# Reading a nanobody interface on an Arthrobacter HNH endonuclease, one replacement at a time

The target is an HNH endonuclease from an unclassified Arthrobacter; the sequence used here may be only one domain of it. HNH endonucleases are enzymes that cut DNA.

Target sequence: MSKNTGFTKAQKIAITARDLDCVIHGAGGDCVGDLVHHHRKGRGHGGVKSRNRVANGLLVCSRWNDLVESMPDLAEQARMNGWKVRSDLEIDTRPVYIPRIGRFVYLDDEGHYTDLQHNIITSQEAA

The binder is a nanobody, a single antibody domain that reaches its target mainly through three loops, CDR1, CDR2 and CDR3. Its residues are numbered sequentially along the chain shown.

Starting nanobody: QVQLQESGGGLVQAGGSLRLSCAASGSDFSIFGGGWYRQAPGKEREFVATIYIDGLTIYADSVKGRFTISRDNAKNTVYLQMNSLKPEDTAVYYCAVNIMDLSGDVIVRYYWGQGTQVTVSS

The two are predicted to dock like this:
Amino acid sequence: MSKNTGFTKAQKIAITARDLDCVIHGAGGDCVGDLVHHHRKGRGHGGVKSRNRVANGLLVCSRWNDLVESMPDLAEQARMNGWKVRSDLEIDTRPVYIPRIGRFVYLDDEGHYTDLQHNIITSQEAA
Amino acid sequence: QVQLQESGGGLVQAGGSLRLSCAASGSDFSIFGGGWYRQAPGKEREFVATIYIDGLTIYADSVKGRFTISRDNAKNTVYLQMNSLKPEDTAVYYCAVNIMDLSGDVIVRYYWGQGTQVTVSS
Repeated sequence: MSKNTGFTKAQKIAITARDLDCVIHGAGGDCVGDLVHHHRKGRGHGGVKSRNRVANGLLVCSRWNDLVESMPDLAEQARMNGWKVRSDLEIDTRPVYIPRIGRFVYLDDEGHYTDLQHNIITSQEAA
Repeated sequence: QVQLQESGGGLVQAGGSLRLSCAASGSDFSIFGGGWYRQAPGKEREFVATIYIDGLTIYADSVKGRFTISRDNAKNTVYLQMNSLKPEDTAVYYCAVNIMDLSGDVIVRYYWGQGTQVTVSS
């Protein structure tokens, strides 16, 4: 039987509360479609429970989510930015570029961005 | 289903101020970000400002230092205080919010207001 087919509702809420907007485009971007909860590392054969983790999820627009699977240049960009993770790599060791805050971060399962030293990162602009 | 109500637009002299409001209403939703875009006649819609629930604010360069975005979570309302207005700020201003719809599966999308006219005379 299938062990898990996607993120739970609670995980989707946590990913959304962390990312707040499409990670790829951010505020003022040209997002198309609803925002969806993307798996950085695909669930693959075996349906590994470790793939349904908040640290493996990103909030992205549905257009980018569809295109990344079919456009080699986009897929390569995604791997370079940590938006996709190869099946042989560990989610926890792969940083993610977050254009909204302009830096690479690590993701935890508690809904935080962290630095290399695992300190929680918050990002604010002067009002 | 979420509805947005914009208010606060109007005619103002250059150098003056206006405060725009965008109130969201509906059932079973959460707002994660809200902001403003504007569109002048014959131009593309452009980004003005956004505030996220974590307090992060982002402004277009053309309005930094003059506009201040804020939110009142209890009222589900986002405000744009526009000071030192210039004729080039003349546009229809649209509220846009990131809404998480909790009915059924989680759906996150942008909702847009109907627009409010801001006219700045010299």

The site on the target is a mixed surface. Target residues K9, K12 and R100 bring positive charge, D21 and D34 bring negative charge, and I13, L20 and L35 offer greasy patches. A small, flexible stretch around A27 and G28 lies alongside.

The starting nanobody met this surface with all three loops and part of its framework. From CDR1, F32 covered the target's T16, A17 and L20. From the framework, Y37 and F47 lay over the A27 and G28 stretch. CDR2 placed Y52, D54 and L56 near L20, D21 and R100, while CDR3 ran from the target's K9 past L35 to D34 and D21.

All the structures and all the outcomes below were computed, not measured. Each step tried a change on the best design so far, called the reference.

## Step 1: Y to D at position 52

Position 52 sits in CDR2. In the reference, Y52 lay against the target's L20, D21 and R100, and its side chain hydrogen-bonded to D21. The replacement swapped a large aromatic ring for a short, negatively charged side chain.

The variant came out far behind in the prediction, and the reference stayed as it was. The model gave no trustworthy placement for the changed binder, so there were no new contacts to read. A likely reason is charge: an aspartate here would face the target's own acid, D21, and the two would repel.

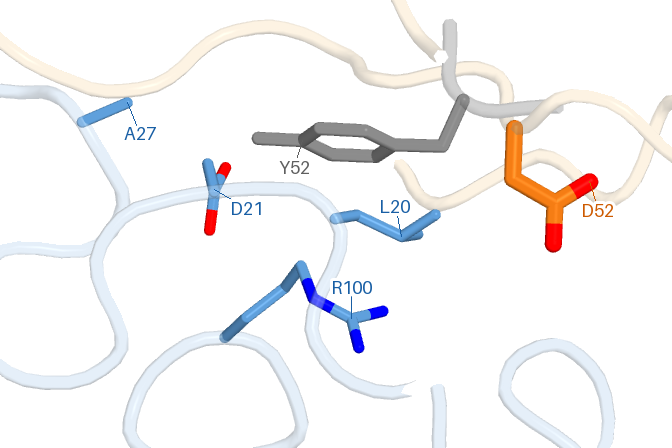
Y52D in close-up, with target residues L20, D21, A27 and R100; the old side chain is gray, the new one orange and the target's residues blue. Only one of the repeated predictions is pictured each time, with dashes for its possible hydrogen bonds; the discussion ignores those that don't recur across predictions.

## Step 2: Y to F at position 110

Y110 lies near the end of CDR3. It rested against the target's D21 and hydrogen-bonded to it. Phenylalanine keeps the ring and removes only the hydroxyl group.

This small edit was predicted to be very harmful, and the reference did not change. Again the model could not settle on a reliable pose. The missing hydroxyl is the probable cause, since phenylalanine's side chain cannot form the hydrogen bond to D21.

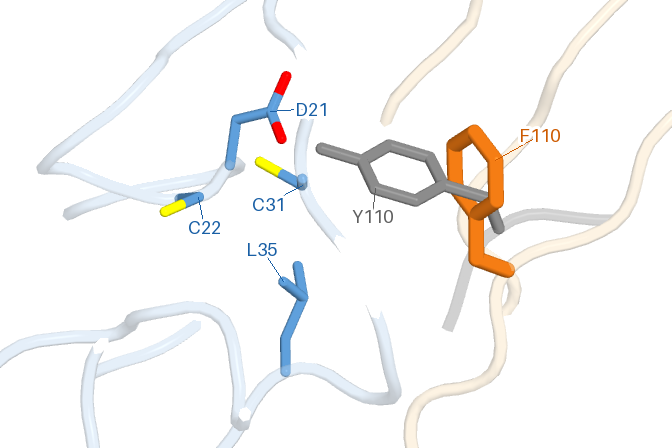
Y110F, with the variant laid onto the earlier design's pose, near target residues D21, C22, C31 and L35.

## Step 3: D to P at position 105

D105, in the middle of CDR3, formed a salt bridge with the target's K12. Proline has no charge, so that bond could not survive the replacement. Proline also restricts the backbone of the loop that carries it.

The variant came out far ahead in the prediction, and P105 was carried into the new reference. P105 itself had no lasting contact with the target. The whole pose shifted, and I58 in CDR2 now touched the target's A27. That one modest contact does not explain so large a gain; a stiffer CDR3 may have contributed, but this is only an inference.

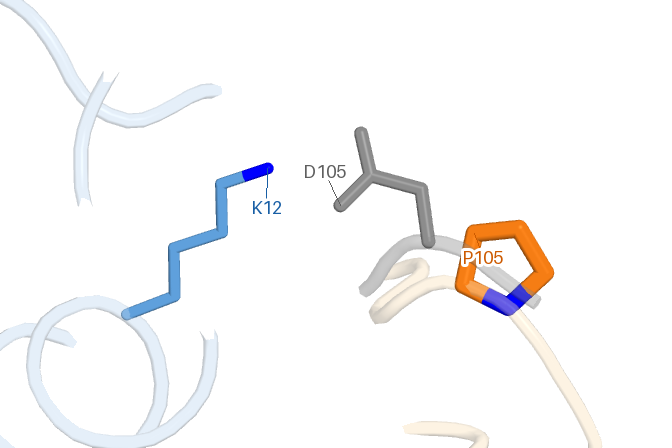
D105P in close-up, with target residue K12.

## Step 4: M to F at position 100

M100, also in CDR3, nestled against the target's I13 and T16. Phenylalanine is also nonpolar, but it exchanges a slender, flexible chain for a rigid ring.

The replacement fell far behind in the prediction, so M100 was kept. The binder was modelled in a different pose, with F100 against the target's F104 instead of I13 and T16. Perhaps the bulkier ring did not fit where methionine had been.

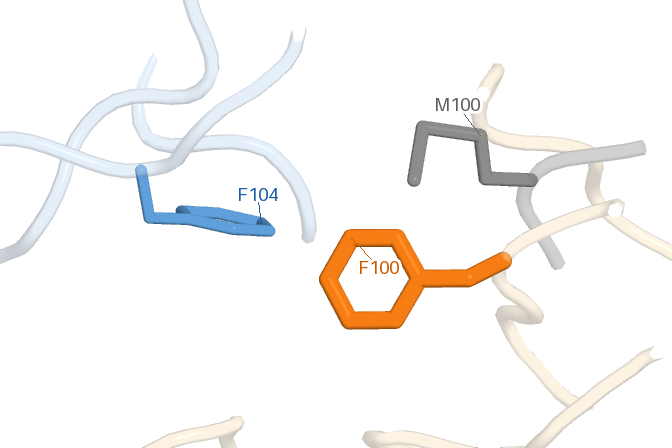
M100F, with the old binder laid onto the new pose, beside target residue F104.

## Step 5: F to L at position 32 and N to L at position 98

Two residues changed together. In CDR1, F32 covered the target's T16, A17 and L20. In CDR3, the side chain of N98 hydrogen-bonded to the backbone of L20. Both became leucine, which is nonpolar and smaller than phenylalanine.

The pair came out ahead in the prediction, and both leucines joined the reference. L32 still covered T16 and L20, while L98 gave up its hydrogen bond and lay against D21 and L35. The backbone of the binder's G104 gained a hydrogen bond to K9, though Y110 lost its packing against D21. A greasy side chain at 98 plausibly suits L35, but the two edits were not separated, so neither can claim the gain.

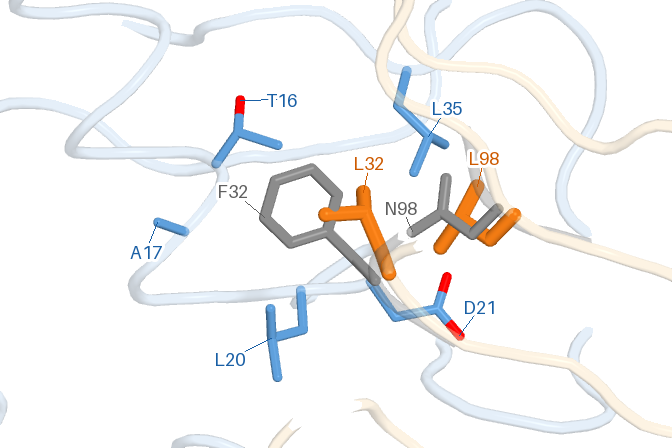
F32L and N98L in close-up, with target residues T16, A17, L20, D21 and L35.

## Step 6: I to V at position 53

I53 is in CDR2, next to the important-looking Y52, and rested against the target's L20. Valine has the same branched, greasy character but is slightly smaller.

The variant was level with the reference in the prediction, which therefore kept I53. V53 still touched L20. The likely reading is that this spot needs a nonpolar side chain more than it needs isoleucine's exact size.

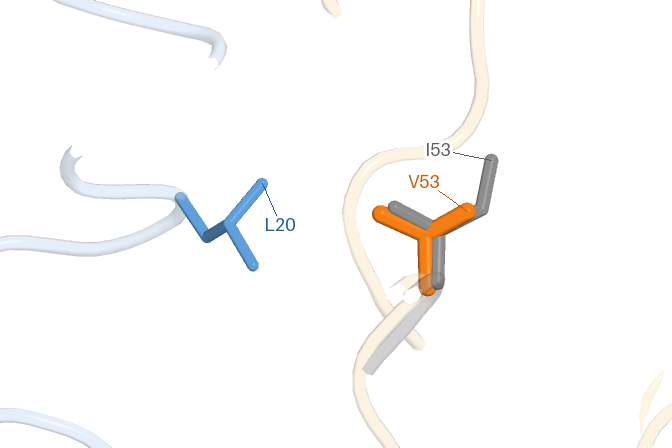
I53V in close-up, with target residue L20.

## Step 7: L to I at position 56

L56, further along CDR2, lay against the target's R100 and S123. Isoleucine has the same size and the same nonpolar character, with its branch in a different place.

The replacement was predicted to be harmless, neither gaining nor losing noticeably, and L56 stayed. I56 kept S123 but touched I101 instead of R100, while the neighboring D54 picked up a contact with S123. With size and greasiness unchanged, a similar result is unsurprising.

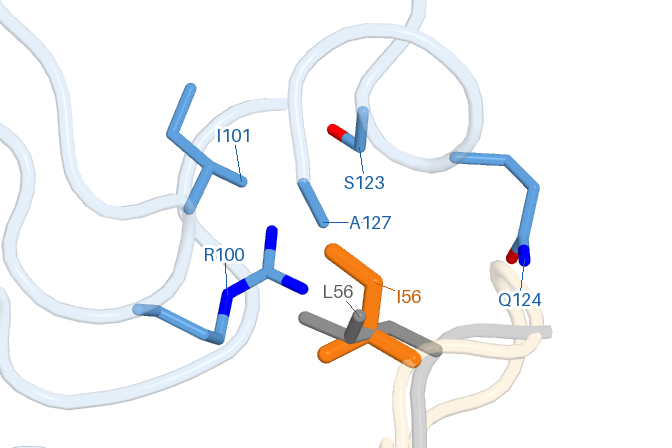
L56I in close-up, with target residues R100, I101, S123, Q124 and A127.

## Step 8: V to H at position 106 and R to N at position 109

Both positions are in CDR3. V106 lay against the target's K9 and K12, touching their side chains. R109 formed a salt bridge with D34 and packed against it. The replacements put a polar ring at 106 and a short, uncharged side chain at 109.

Together they came out behind in the prediction, and the reference kept V106 and R109. Neither new residue held a lasting contact with the target. I107 moved onto K9, K12 and I13, but L32 lost T16, and Y37 lost its contacts with G28. Losing the charge pairing with D34 may have hurt, though the pair cannot show which edit mattered more.

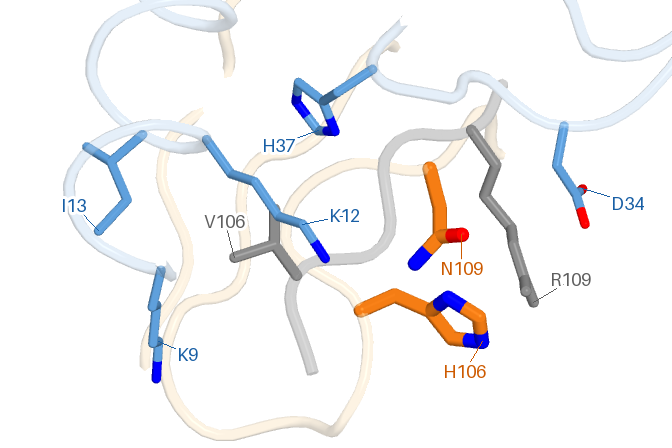
V106H and R109N in close-up, with target residues K9, K12, I13, D34 and H37.

## Step 9: Y to T at position 52 and I to D at position 53

This step returned to two CDR2 neighbors. Y52 still spanned the target's L20, D21 and R100, with its hydrogen bond to D21, and I53 still sat on L20. Threonine is much smaller than tyrosine, and aspartate puts a charge where there had been a greasy side chain.

The pair was predicted to be harmful, so both original residues remained. T52 only grazed L20, A27 and R100, and its hydrogen bond to D21 was gone. D53 stayed against L20, while Y37 and F47 lost packing on G28 and A27. Threonine is probably too small to replace tyrosine's broad contact, but the share owed to D53 is unknown.

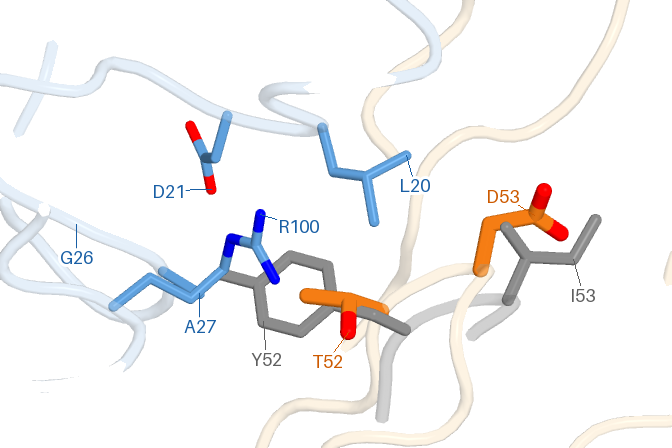
Y52T and I53D in close-up, with target residues L20, D21, G26, A27 and R100.

## Step 10: I to F at position 58

I58, at the far end of CDR2, touched the target's A27. Phenylalanine is larger and brings a flat aromatic ring.

This variant came out ahead in the prediction, and F58 became part of the reference. The ring covered both A27 and R100. Around it, Y37 moved its hydrogen bond from the backbone of G28 to that of G29, D54 reached S123, and Y110 again rested on D21, while F47 lost A27. The extra reach of the ring is the simplest explanation.

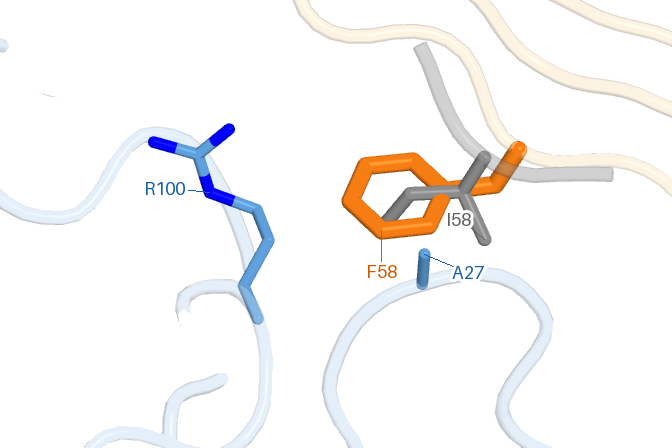
I58F in close-up, with target residues A27 and R100.

## Step 11: L to R at position 32 and V to P at position 106

L32 in CDR1 covered the target's T16 and L20, and V106 in CDR3 lay against K9 and K12. Arginine is long and positively charged; proline is nonpolar but restricts the loop.

The double replacement fell far behind in the prediction, and neither edit was kept. R32 made only passing contact with A17 and L20. P106 held K9 but not K12, and the backbone bond from G104 to K9 disappeared. Arginine's charge is a poor match for the greasy L20, which may be part of the story, but the two edits were never tested apart.

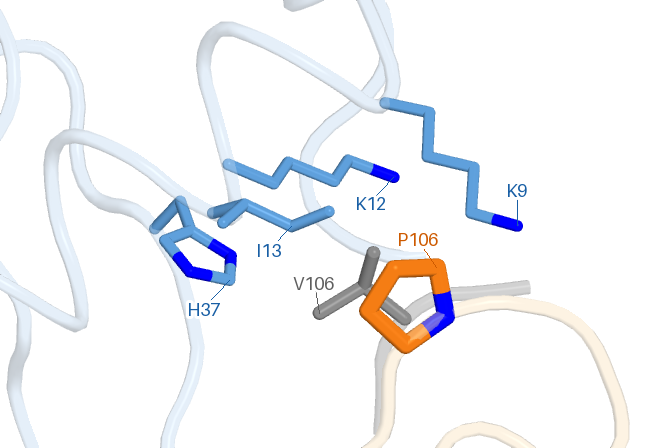
V106P in close-up, with target residues K9, K12, I13 and H37.

## Step 12: D to G at position 54

D54 was one of the busiest residues in CDR2. It formed a salt bridge with the target's R100, hydrogen-bonded to S123 and touched L20. Glycine has no side chain to do any of this.

The variant came out behind in the prediction, leaving D54 in place. G54 had no lasting contact, and nearby I53 and L56 lost theirs with L20 and S123. The loss of the negative charge opposite R100 is a reasonable explanation.

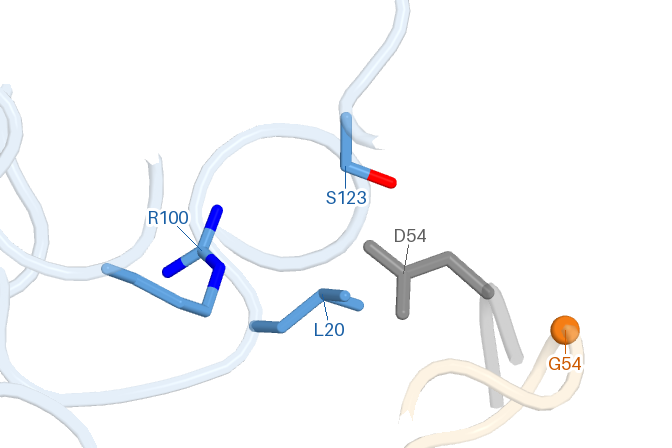
D54G in close-up, with target residues L20, R100 and S123.

## Step 13: L to Y at position 56 and Y to S at position 110

In CDR2, L56 now rested on the target's S123 alone. In CDR3, Y110 packed against D21 and hydrogen-bonded to it. The first replacement added a large ring with a hydroxyl group; the second removed one.

The combination was predicted to be harmful, and the reference was unchanged. Y56 gained contact with R100, including a hydrogen bond to its backbone, and kept S123. S110, however, had no steady contact, and Y37 and D54 each lost one as well. Serine is probably too short to do tyrosine's work at D21, although Y56 was not tested alone and cannot be cleared.

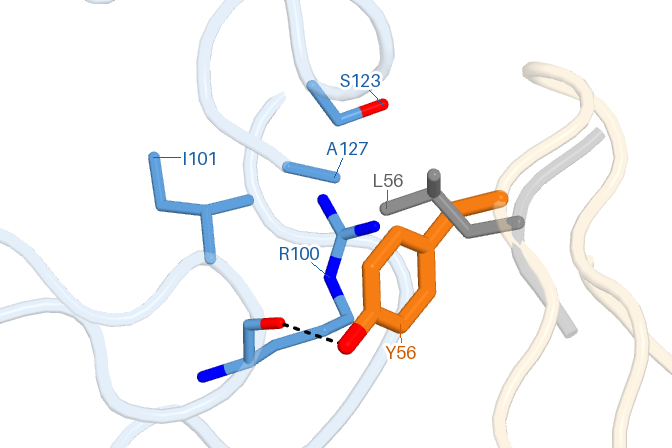
L56Y in close-up, with target residues R100, I101, S123 and A127.

## Step 14: F to Y at position 58

F58 lay over the target's A27 and R100. Tyrosine keeps that ring and adds a hydroxyl group.

The prediction put the two about level, and F58 stayed. Y58 covered the same two residues and added a hydrogen bond to the backbone of R100, yet this brought no visible advantage. The shared aromatic ring may be what counts here.

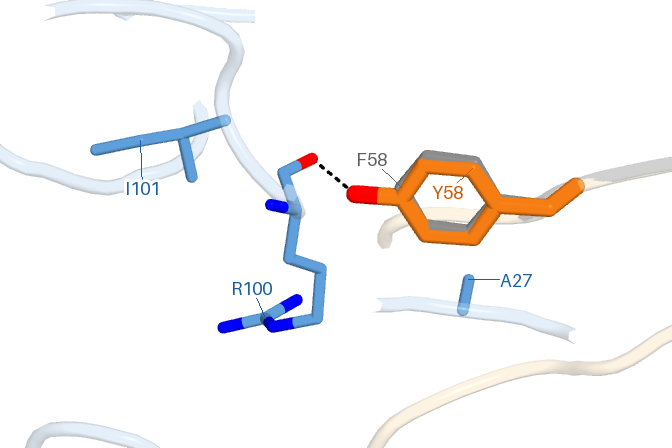
F58Y in close-up, with target residues A27, R100 and I101.

## Step 15: L to Y at position 102

L102, in CDR3, made two kinds of contact: its backbone hydrogen-bonded to the target's K9, and its side chain rested on I13. The replacement introduced a larger, aromatic side chain.

It was predicted to be harmless, with no real change, and the reference kept L102. Y102 lost I13 but kept the backbone bond to K9. Since a backbone bond does not rely on the side chain, its survival may help explain the tolerance.

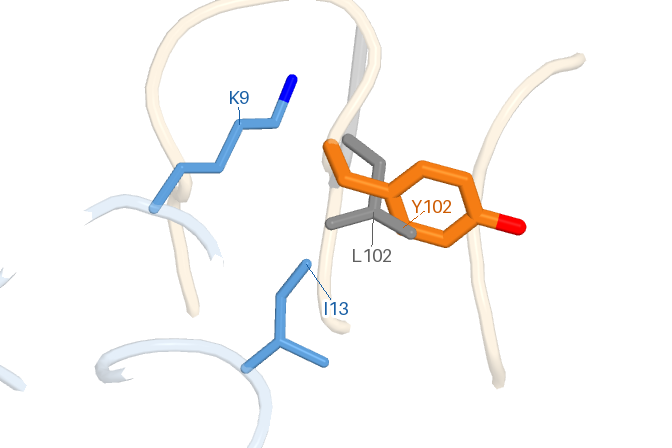
L102Y in close-up, with target residues K9 and I13.

## Step 16: R to Y at position 109

R109 still formed its salt bridge with the target's D34 and packed against it. Tyrosine cannot supply the positive charge, but it is large enough to cover the same residue.

The outcome was about even with the reference, which kept R109. Y109 stayed against D34 without the salt bridge, and L98 lost its contact with L35. Packing by the large ring may have made up for the lost charge pairing.

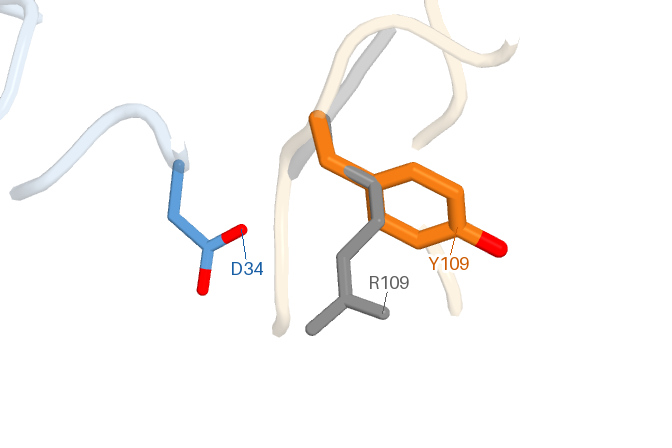
R109Y in close-up, with target residue D34.

## Step 17: L to V at position 102 and I to V at position 107

Both edits trimmed greasy side chains in CDR3. L102 had its backbone bond to the target's K9 and its packing on I13, while I107 only brushed D34.

The pair matched the reference in the prediction, so neither was adopted. V102 kept both contacts and V107 still brushed D34. Small changes among nonpolar side chains left the contacts alone, which fits the result.

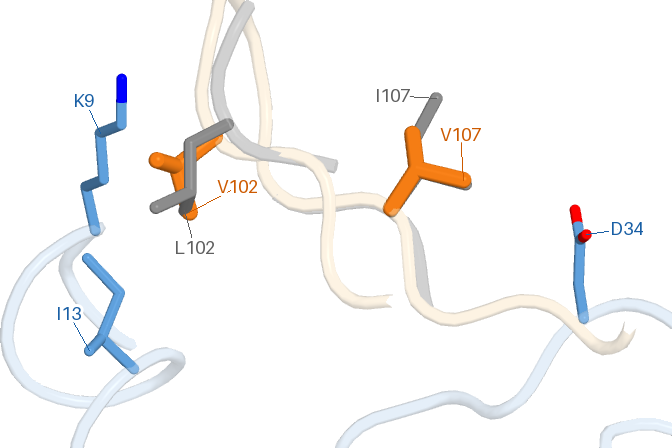
L102V and I107V in close-up, with target residues K9, I13 and D34.

## The best design

The best design was the reference set at step 10. It carries four changes from the start: F to L at 32, I to F at 58, N to L at 98 and D to P at 105. It is predicted to be far ahead of the starting nanobody, with a confidently modelled interface. Whether it binds in reality is unknown.

Final nanobody: QVQLQESGGGLVQAGGSLRLSCAASGSDFSILGGGWYRQAPGKEREFVATIYIDGLTFYADSVKGRFTISRDNAKNTVYLQMNSLKPEDTAVYYCAVLIMDLSGPVIVRYYWGQGTQVTVSS

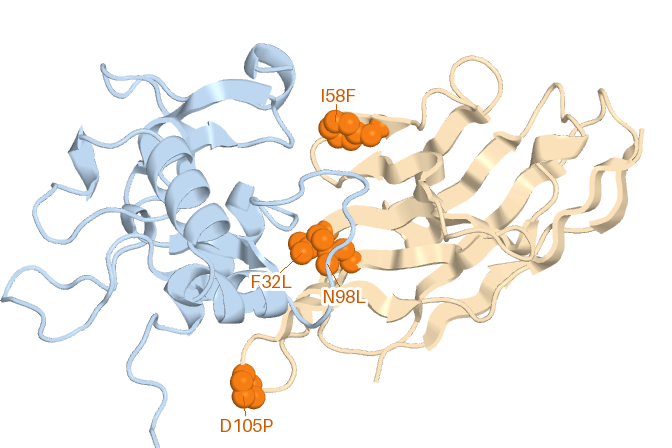
The whole final complex, with the target in pale blue, the binder in pale orange and the side chains that differ from the start as orange spheres.

## What this target wants from a binder

The predictions favor a tyrosine at each of two positions that meet the target's D21. At 110, even losing the hydroxyl was costly. At 52, aspartate failed alone, and threonine did poorly alongside a second edit. Avoid acids or short side chains there.

Around the target's R100 and S123, they favor an acid at 54 and an aromatic ring at 58, where phenylalanine and tyrosine did equally well. Position 56 accepts leucine or isoleucine; tyrosine remains unresolved. Position 53 suits a modest nonpolar side chain against L20.

Along the greasy part of the site, methionine at 100 is favored over phenylalanine. Leucines at 32 and 98 helped as a pair, while arginine at 32 appeared only in a failed pair. Valine at 106 is the safer choice, since histidine and proline there both came with losing combinations.

Proline at 105 gave a large predicted gain despite losing a salt bridge, a reminder that contacts do not tell the whole story. Nor is every contact essential. At 109, tyrosine could stand in for arginine against D34, whereas asparagine was tested only in a losing pair. Position 102 tolerated several nonpolar or aromatic side chains while its backbone held K9.

Finally, Y37, F47 and V108 contact the target in the final model but were never varied. Keeping them is sensible caution, not a tested lesson.